Researcher: The target is a four helix bundle protein from a Gemmatimonadaceae bacterium, possibly just one domain of it: MPQGIKEDRIWRVTAYRLALYLADMAVIDTAALVADPRFAGKVPQLCDAAGSVAANIAEGYPRRSSKDRVKFYDYALTSLAETKSWYIQIRSALDGKVMDERLATMLSISRLVHTMMRSARKYGQILPPPASDEKESDSPPRRSA

The starting design is a 91-residue minibinder: DEDEDEVINKLVKLIEKRVKDDLDDDDRKELKAFLKKLLKNISGDFTPKQLRKLVKAIKSKINKKPKNIEEAKEIIKEVARQFMREIILED

Where do they meet?

Modeller: Binder helices 2 and 4 cover a mostly helical stretch of the target from Arg17 to Val34, and the binder also reaches the target's Met1, Val98 and Glu101. All the structures and binding effects here are computed and would need testing at the bench.

Researcher: What happens when the binder's glutamate 90 goes to isoleucine? It sits on helix 4 and only grazes the target's Arg17.

Modeller: That gives a large predicted loss, and the mutant cannot be placed reliably on the target. So faint a contact doesn't explain it, though a negative charge may be useful near Arg17.

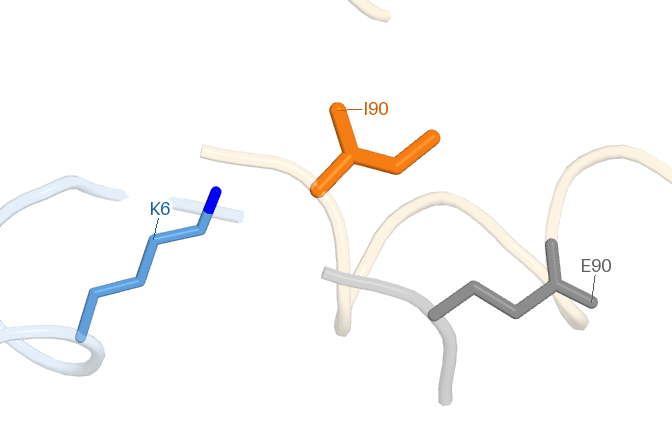
Glutamate 90 to isoleucine, laid onto the starting pose near target Lys6, with the old side chain gray, the new one orange and target residues blue. Dashes in these pictures mark polar contacts in a single prediction; the text counts only contacts that most of the models share.

Researcher: And glutamate 4 to valine, on binder helix 1? The glutamate has no lasting contact with the target.

Modeller: The mutant is predicted to bind better and becomes the incumbent, the design to beat. Val4 makes no lasting contact either. Elsewhere, binder Arg85 gains a hydrogen bond to target Tyr21, but any benefit from the valine is presumably indirect.

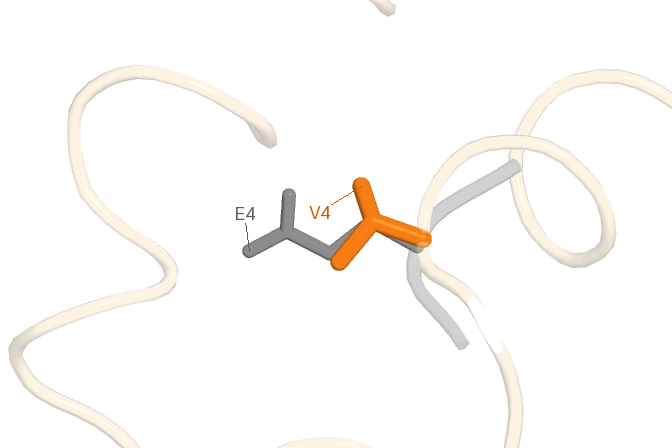
Glutamate 4 to valine, with no target residue near enough to draw.

Researcher: On binder helix 2, Phe34 rests against the target's Ala31 and Ala32. What about phenylalanine 34 to alanine?

Modeller: The modelled interface deteriorates sharply, leaving no trustworthy binding position. The target's small alanines probably need a large hydrophobic partner to cover them, and a methyl group falls short.

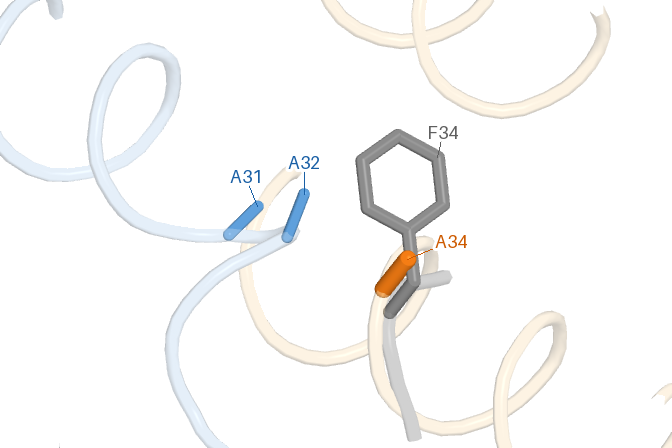
Phenylalanine 34 to alanine, laid onto the incumbent's pose beside target Ala31 and Ala32.

Researcher: Lys37, on the same helix, lies against target Ala31 and Val34. How does lysine 37 to isoleucine fare?

Modeller: It is expected to enhance affinity, and it joins Val4 in the incumbent. Ile37 touches the same residues, while binder Ile42 loses touch with target Val27. A branched hydrocarbon probably suits this nonpolar patch better than a flexible, charged chain.

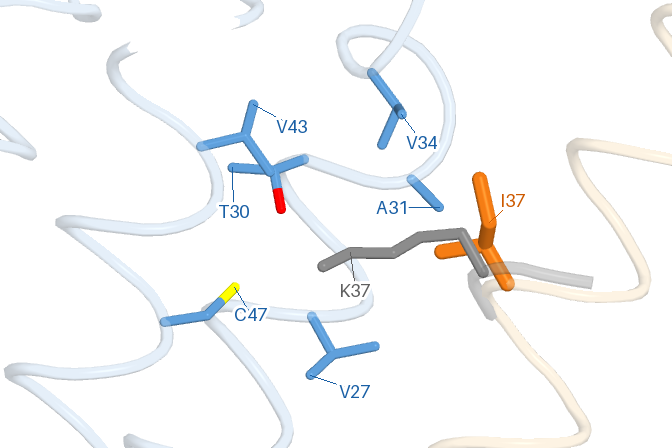
Lysine 37 to isoleucine, with target residues including Val27, Ala31 and Val34.

Researcher: Binder Asp45, also on helix 2, touches target Met1, forms a backbone hydrogen bond with it, and sits near the like-charged Asp24. What does aspartate 45 to arginine do?

Modeller: Predicted binding is essentially unchanged, so Asp45 stays. The arginine keeps the Met1 contacts and forms a salt bridge with Asp24. The cost of desolvating and ordering a long charged side chain may cancel the attraction.

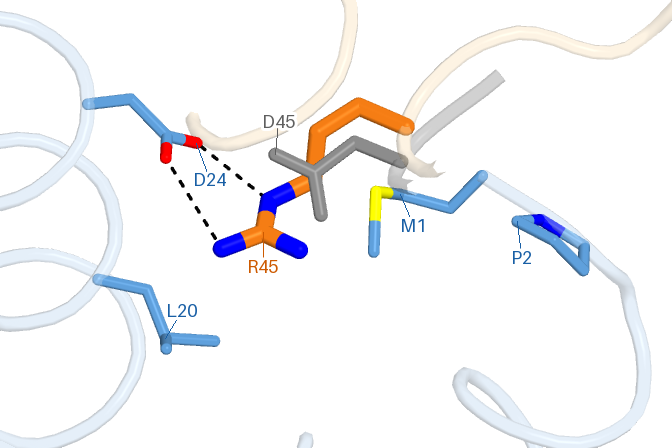
Aspartate 45 to arginine, with target Met1, Pro2, Leu20 and Asp24.

Researcher: What about methionine 84 to isoleucine, on binder helix 4? The methionine nestles against target Asp24 and Met25.

Modeller: The modelled interface improves, and Ile84 enters the incumbent. It keeps those neighbours and adds target Tyr21, while binder Ile42 regains Val27. The stiffer, branched side chain probably fits more snugly between the tyrosine ring and Met25.

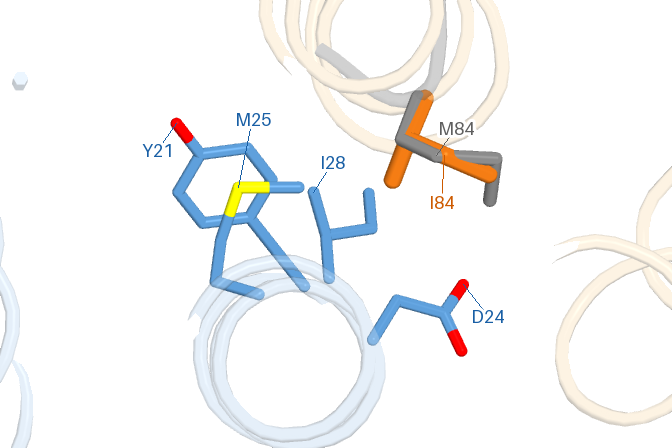
Methionine 84 to isoleucine, with target Tyr21, Asp24, Met25 and Ile28.

Researcher: In the incumbent, Asp91 at the binder's tail just brushes target Arg17. How about aspartate 91 to glutamate?

Modeller: There is no real predicted change, and the aspartate remains. Glu91 finds no consistent partner, so extra reach seems to offer little at this probably mobile end.

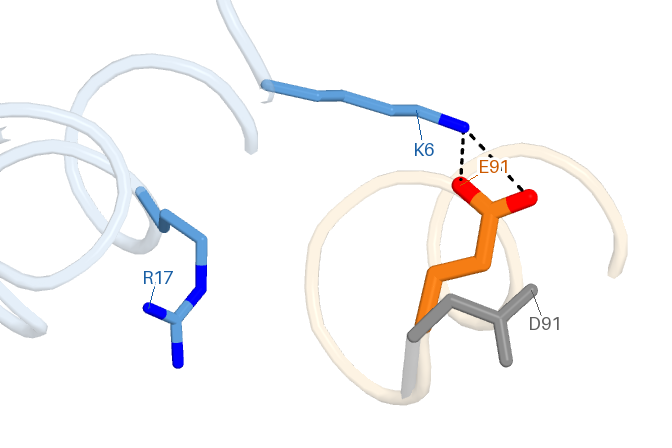
Aspartate 91 to glutamate, with target Lys6 and Arg17.

Researcher: Binder Lys77, on helix 4, leans on target Ile28. What comes of lysine 77 to tyrosine?

Modeller: The mutant is predicted to bind much worse, and its placement becomes uncertain. A rigid ring may not fit where a slender chain does, or the charge may be missed near target Asp29, but no dependable contacts settle the matter.

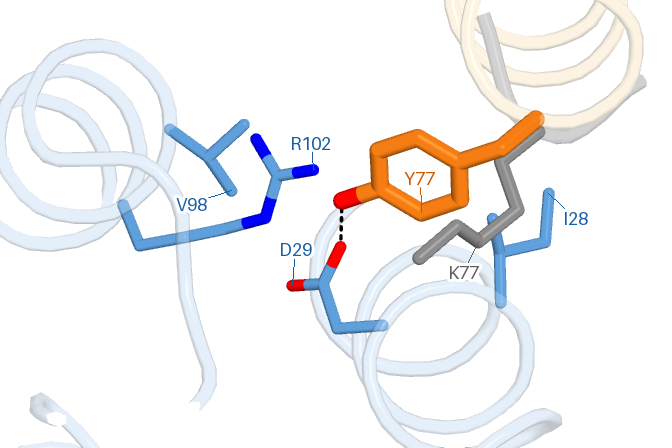
Lysine 77 to tyrosine, with target Ile28, Asp29, Val98 and Arg102.

Researcher: A turn along, binder Arg81 touches target Met25, Ile28 and Val98 and forms a salt bridge with Asp29, though it lies near the positive Arg102. What about arginine 81 to phenylalanine?

Modeller: That is expected to reduce affinity greatly. Phe81 touches only Met25 and Arg102, and binder Arg85 also loses its salt bridge to target Glu101. Arginine seems to do double duty, with its stem against nonpolar residues and its tip paired with Asp29, which phenylalanine cannot imitate.

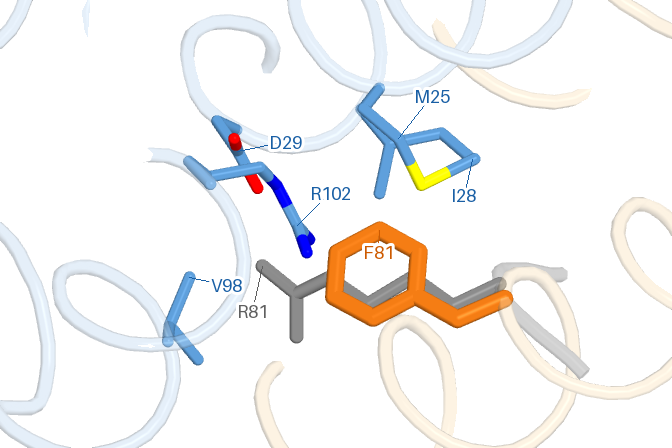
Arginine 81 to phenylalanine, with target Met25, Ile28, Asp29, Val98 and Arg102.

Researcher: And alanine 33 to glutamine, on binder helix 2? The alanine doesn't regularly touch the target.

Modeller: The prediction stays about level, so the replacement isn't kept. Gln33 skims target Val34, and binder Asp91 forms a salt bridge with target Arg17. Both are probably too peripheral to matter much.

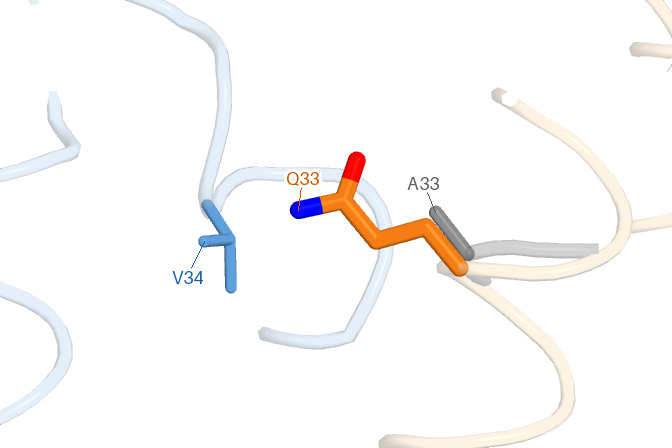
Alanine 33 to glutamine, beside target Val34.

Researcher: Binder Glu70, on helix 4, also lacks a regular target partner. What does glutamate 70 to lysine do?

Modeller: Expected affinity hardly moves, and Glu70 stays. The lysine likewise remains clear of the target, which may be why reversing the charge is tolerated. The bridge from binder Asp91 to Arg17 appears again without evident benefit.

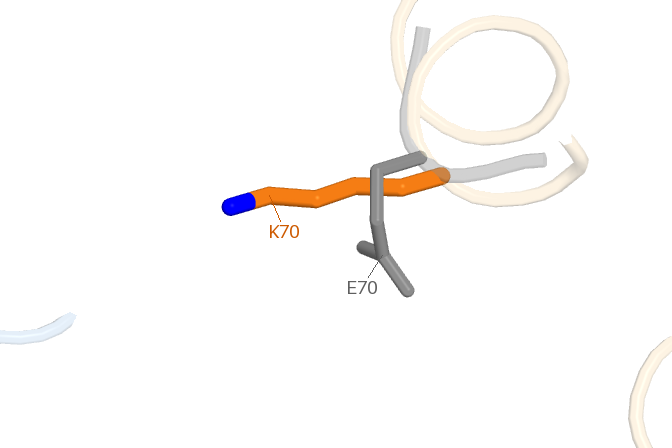
Glutamate 70 to lysine, with no target residue close enough to show.

Researcher: How about threonine 47 to serine? That threonine is in a binder loop and has no persistent target contact.

Modeller: The mutant is predicted to bind about as well, and the incumbent stands. Serine makes no persistent contact either, so the missing methyl group probably contributes little.

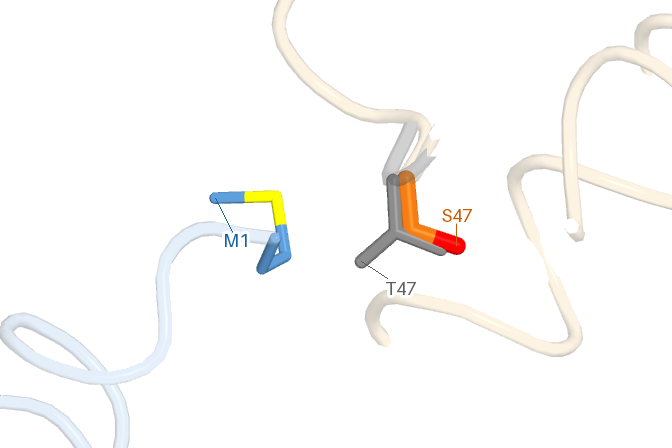
Threonine 47 to serine, near target Met1.

Researcher: Gln50, on binder helix 3, now touches target Met1 only lightly. What about glutamine 50 to lysine?

Modeller: The modelled interface is no better or worse, so Gln50 is retained. The lysine loses that touch, while binder Asp91 gains a backbone hydrogen bond with target Arg17. The glutamine's contact appears dispensable.

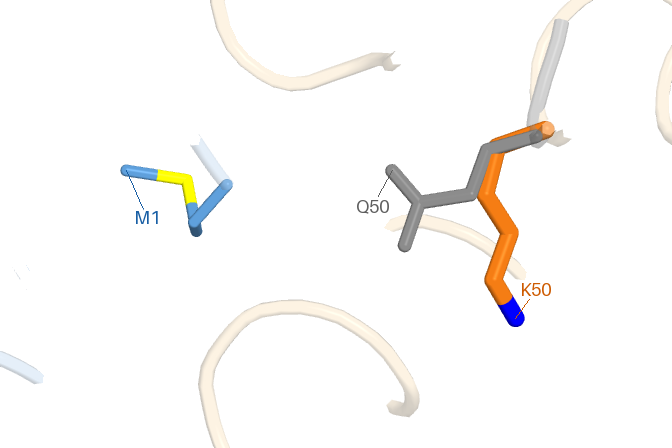
Glutamine 50 to lysine, near target Met1.

Researcher: Take arginine 81 to tyrosine, again replacing the side chain that meets target Met25, Ile28, Val98 and Asp29.

Modeller: It brings a predicted loss, though a smaller one than phenylalanine. Tyr81 touches Met25 and Ile28 and hydrogen-bonds to Asp29, but misses Val98, and binder Leu38 parts from target Ile28 and Ala31. The hydroxyl may partly substitute for the salt bridge, yet neither ring matches arginine.

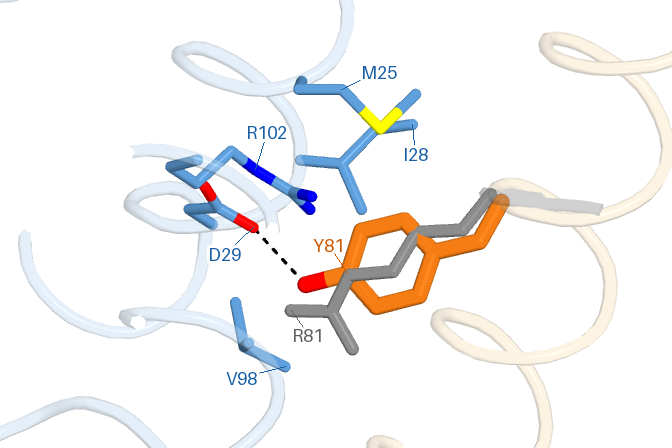
Arginine 81 to tyrosine, with target Met25, Ile28, Asp29, Val98 and Arg102.

Researcher: The incumbent's Ile84 sits against target Tyr21, Asp24 and Met25. What happens with isoleucine 84 to arginine?

Modeller: This mutant is predicted to bind worse. Arg84 touches Asp24 and Met25 and forms a salt bridge with the aspartate, but gives up Tyr21. Binder Ile42 also loses target Ile28, and binder Asp45 loses its backbone bond to Met1. The charge pair apparently cannot repay the disturbed packing.

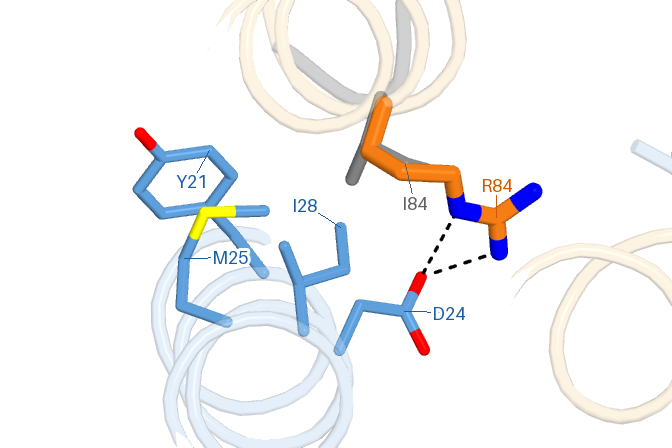
Isoleucine 84 to arginine, with target Tyr21, Asp24, Met25 and Ile28.

Researcher: Next door, binder Arg85 lies along target Tyr21 and forms a salt bridge with Glu101. And arginine 85 to lysine?

Modeller: The predicted effect is negligible, and Arg85 stays. Lysine keeps the Tyr21 contact without the bridge, which suggests that this charge pair adds little.

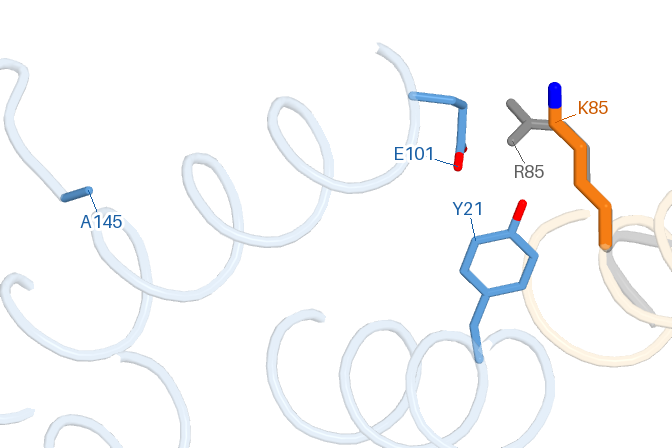
Arginine 85 to lysine, with target Tyr21, Glu101 and Ala145.

Researcher: What about isoleucine 84 to asparagine, in that same spot against target Tyr21, Asp24 and Met25?

Modeller: The modelled interface deteriorates badly. Asn84 touches Asp24 and Met25 and hydrogen-bonds to Asp24, but the Tyr21 contact goes, as does that between binder Asn41 and target Val27. The position seems to favor hydrophobic bulk. Arginine at least has a hydrocarbon stem, whereas asparagine is both short and polar.

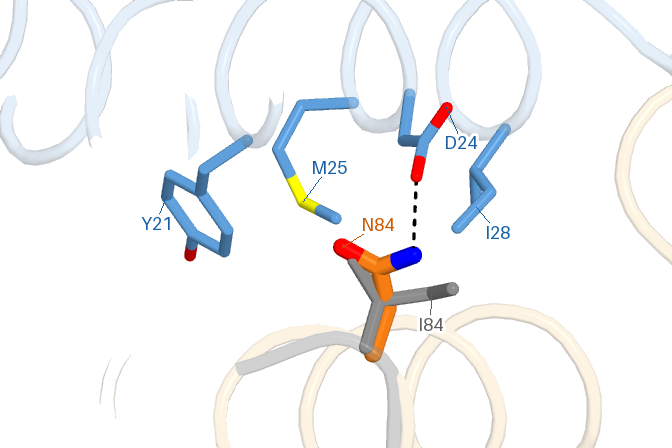
Isoleucine 84 to asparagine, with target Tyr21, Asp24, Met25 and Ile28.

Researcher: How does phenylalanine 34 to isoleucine fare, where the binder's ring covers target Ala31 and Ala32?

Modeller: It is expected to reduce affinity, though less severely than alanine. Ile34 still touches both alanines. Binder Gln50 gains a hydrogen bond to the backbone of target Met1, while binder Asn41 loses Val27. The predicted order of phenylalanine, isoleucine, then alanine suggests that broad hydrophobic coverage matters here.

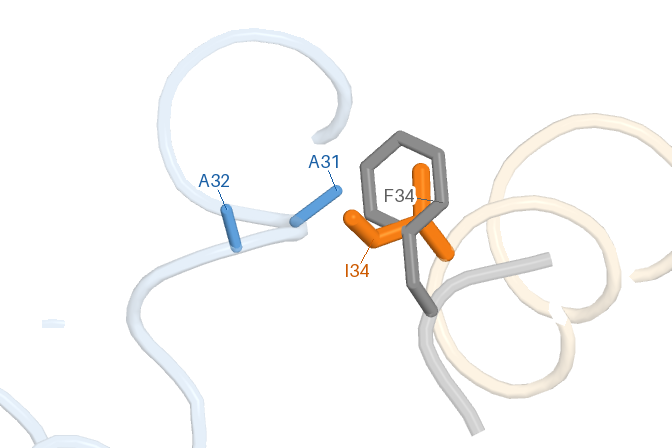
Phenylalanine 34 to isoleucine, with target Ala31 and Ala32.

Researcher: Which design comes out best overall?

Modeller: The one carrying glutamate 4 to valine, lysine 37 to isoleucine and methionine 84 to isoleucine. It is predicted to bind far better than the start, with a confidently modelled interface.

Its sequence is: DEDVDEVINKLVKLIEKRVKDDLDDDDRKELKAFLKILLKNISGDFTPKQLRKLVKAIKSKINKKPKNIEEAKEIIKEVARQFIREIILED

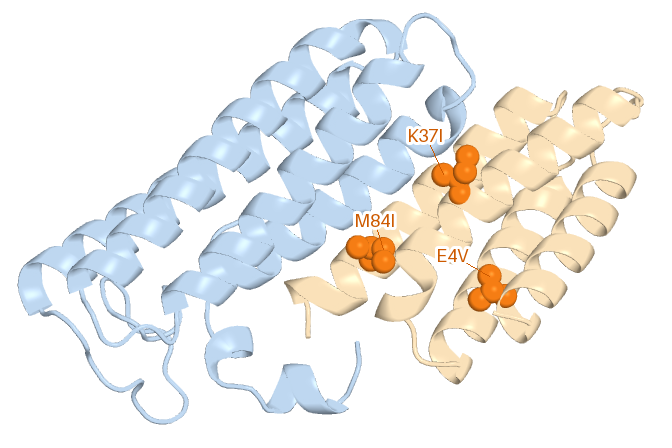
The whole final complex, with the target pale blue, the binder pale orange and the side chains that differ from the start as orange spheres.

Researcher: So what does this target want from a binder?

Modeller: The predictions favor hydrophobic coverage of the target helix from Tyr21 to Val34. On the binder, that means a large ring at 34 over Ala31 and Ala32, and branched nonpolar side chains at 37, against Ala31 and Val34, and at 84, against Tyr21 and Met25. Binder Leu38, Ile42, Ala80, Ile87, Ile88 and Leu89 extend the nonpolar surface, although their individual importance is untested.

Among the binder's charged residues, the predictions favor keeping Arg81 paired with target Asp29, Lys77 beside target Ile28, and, for less clear reasons, Glu90. Position 85 accepts arginine or lysine, and Val4 is favored without contacting the target.

They argue against smaller side chains at 34, aromatic rings at 77 or 81, and polar or charged residues at 84. New bonds to target Asp24 bring no predicted gain in any of these mutants, so they are a poor reason to sacrifice hydrophobic packing.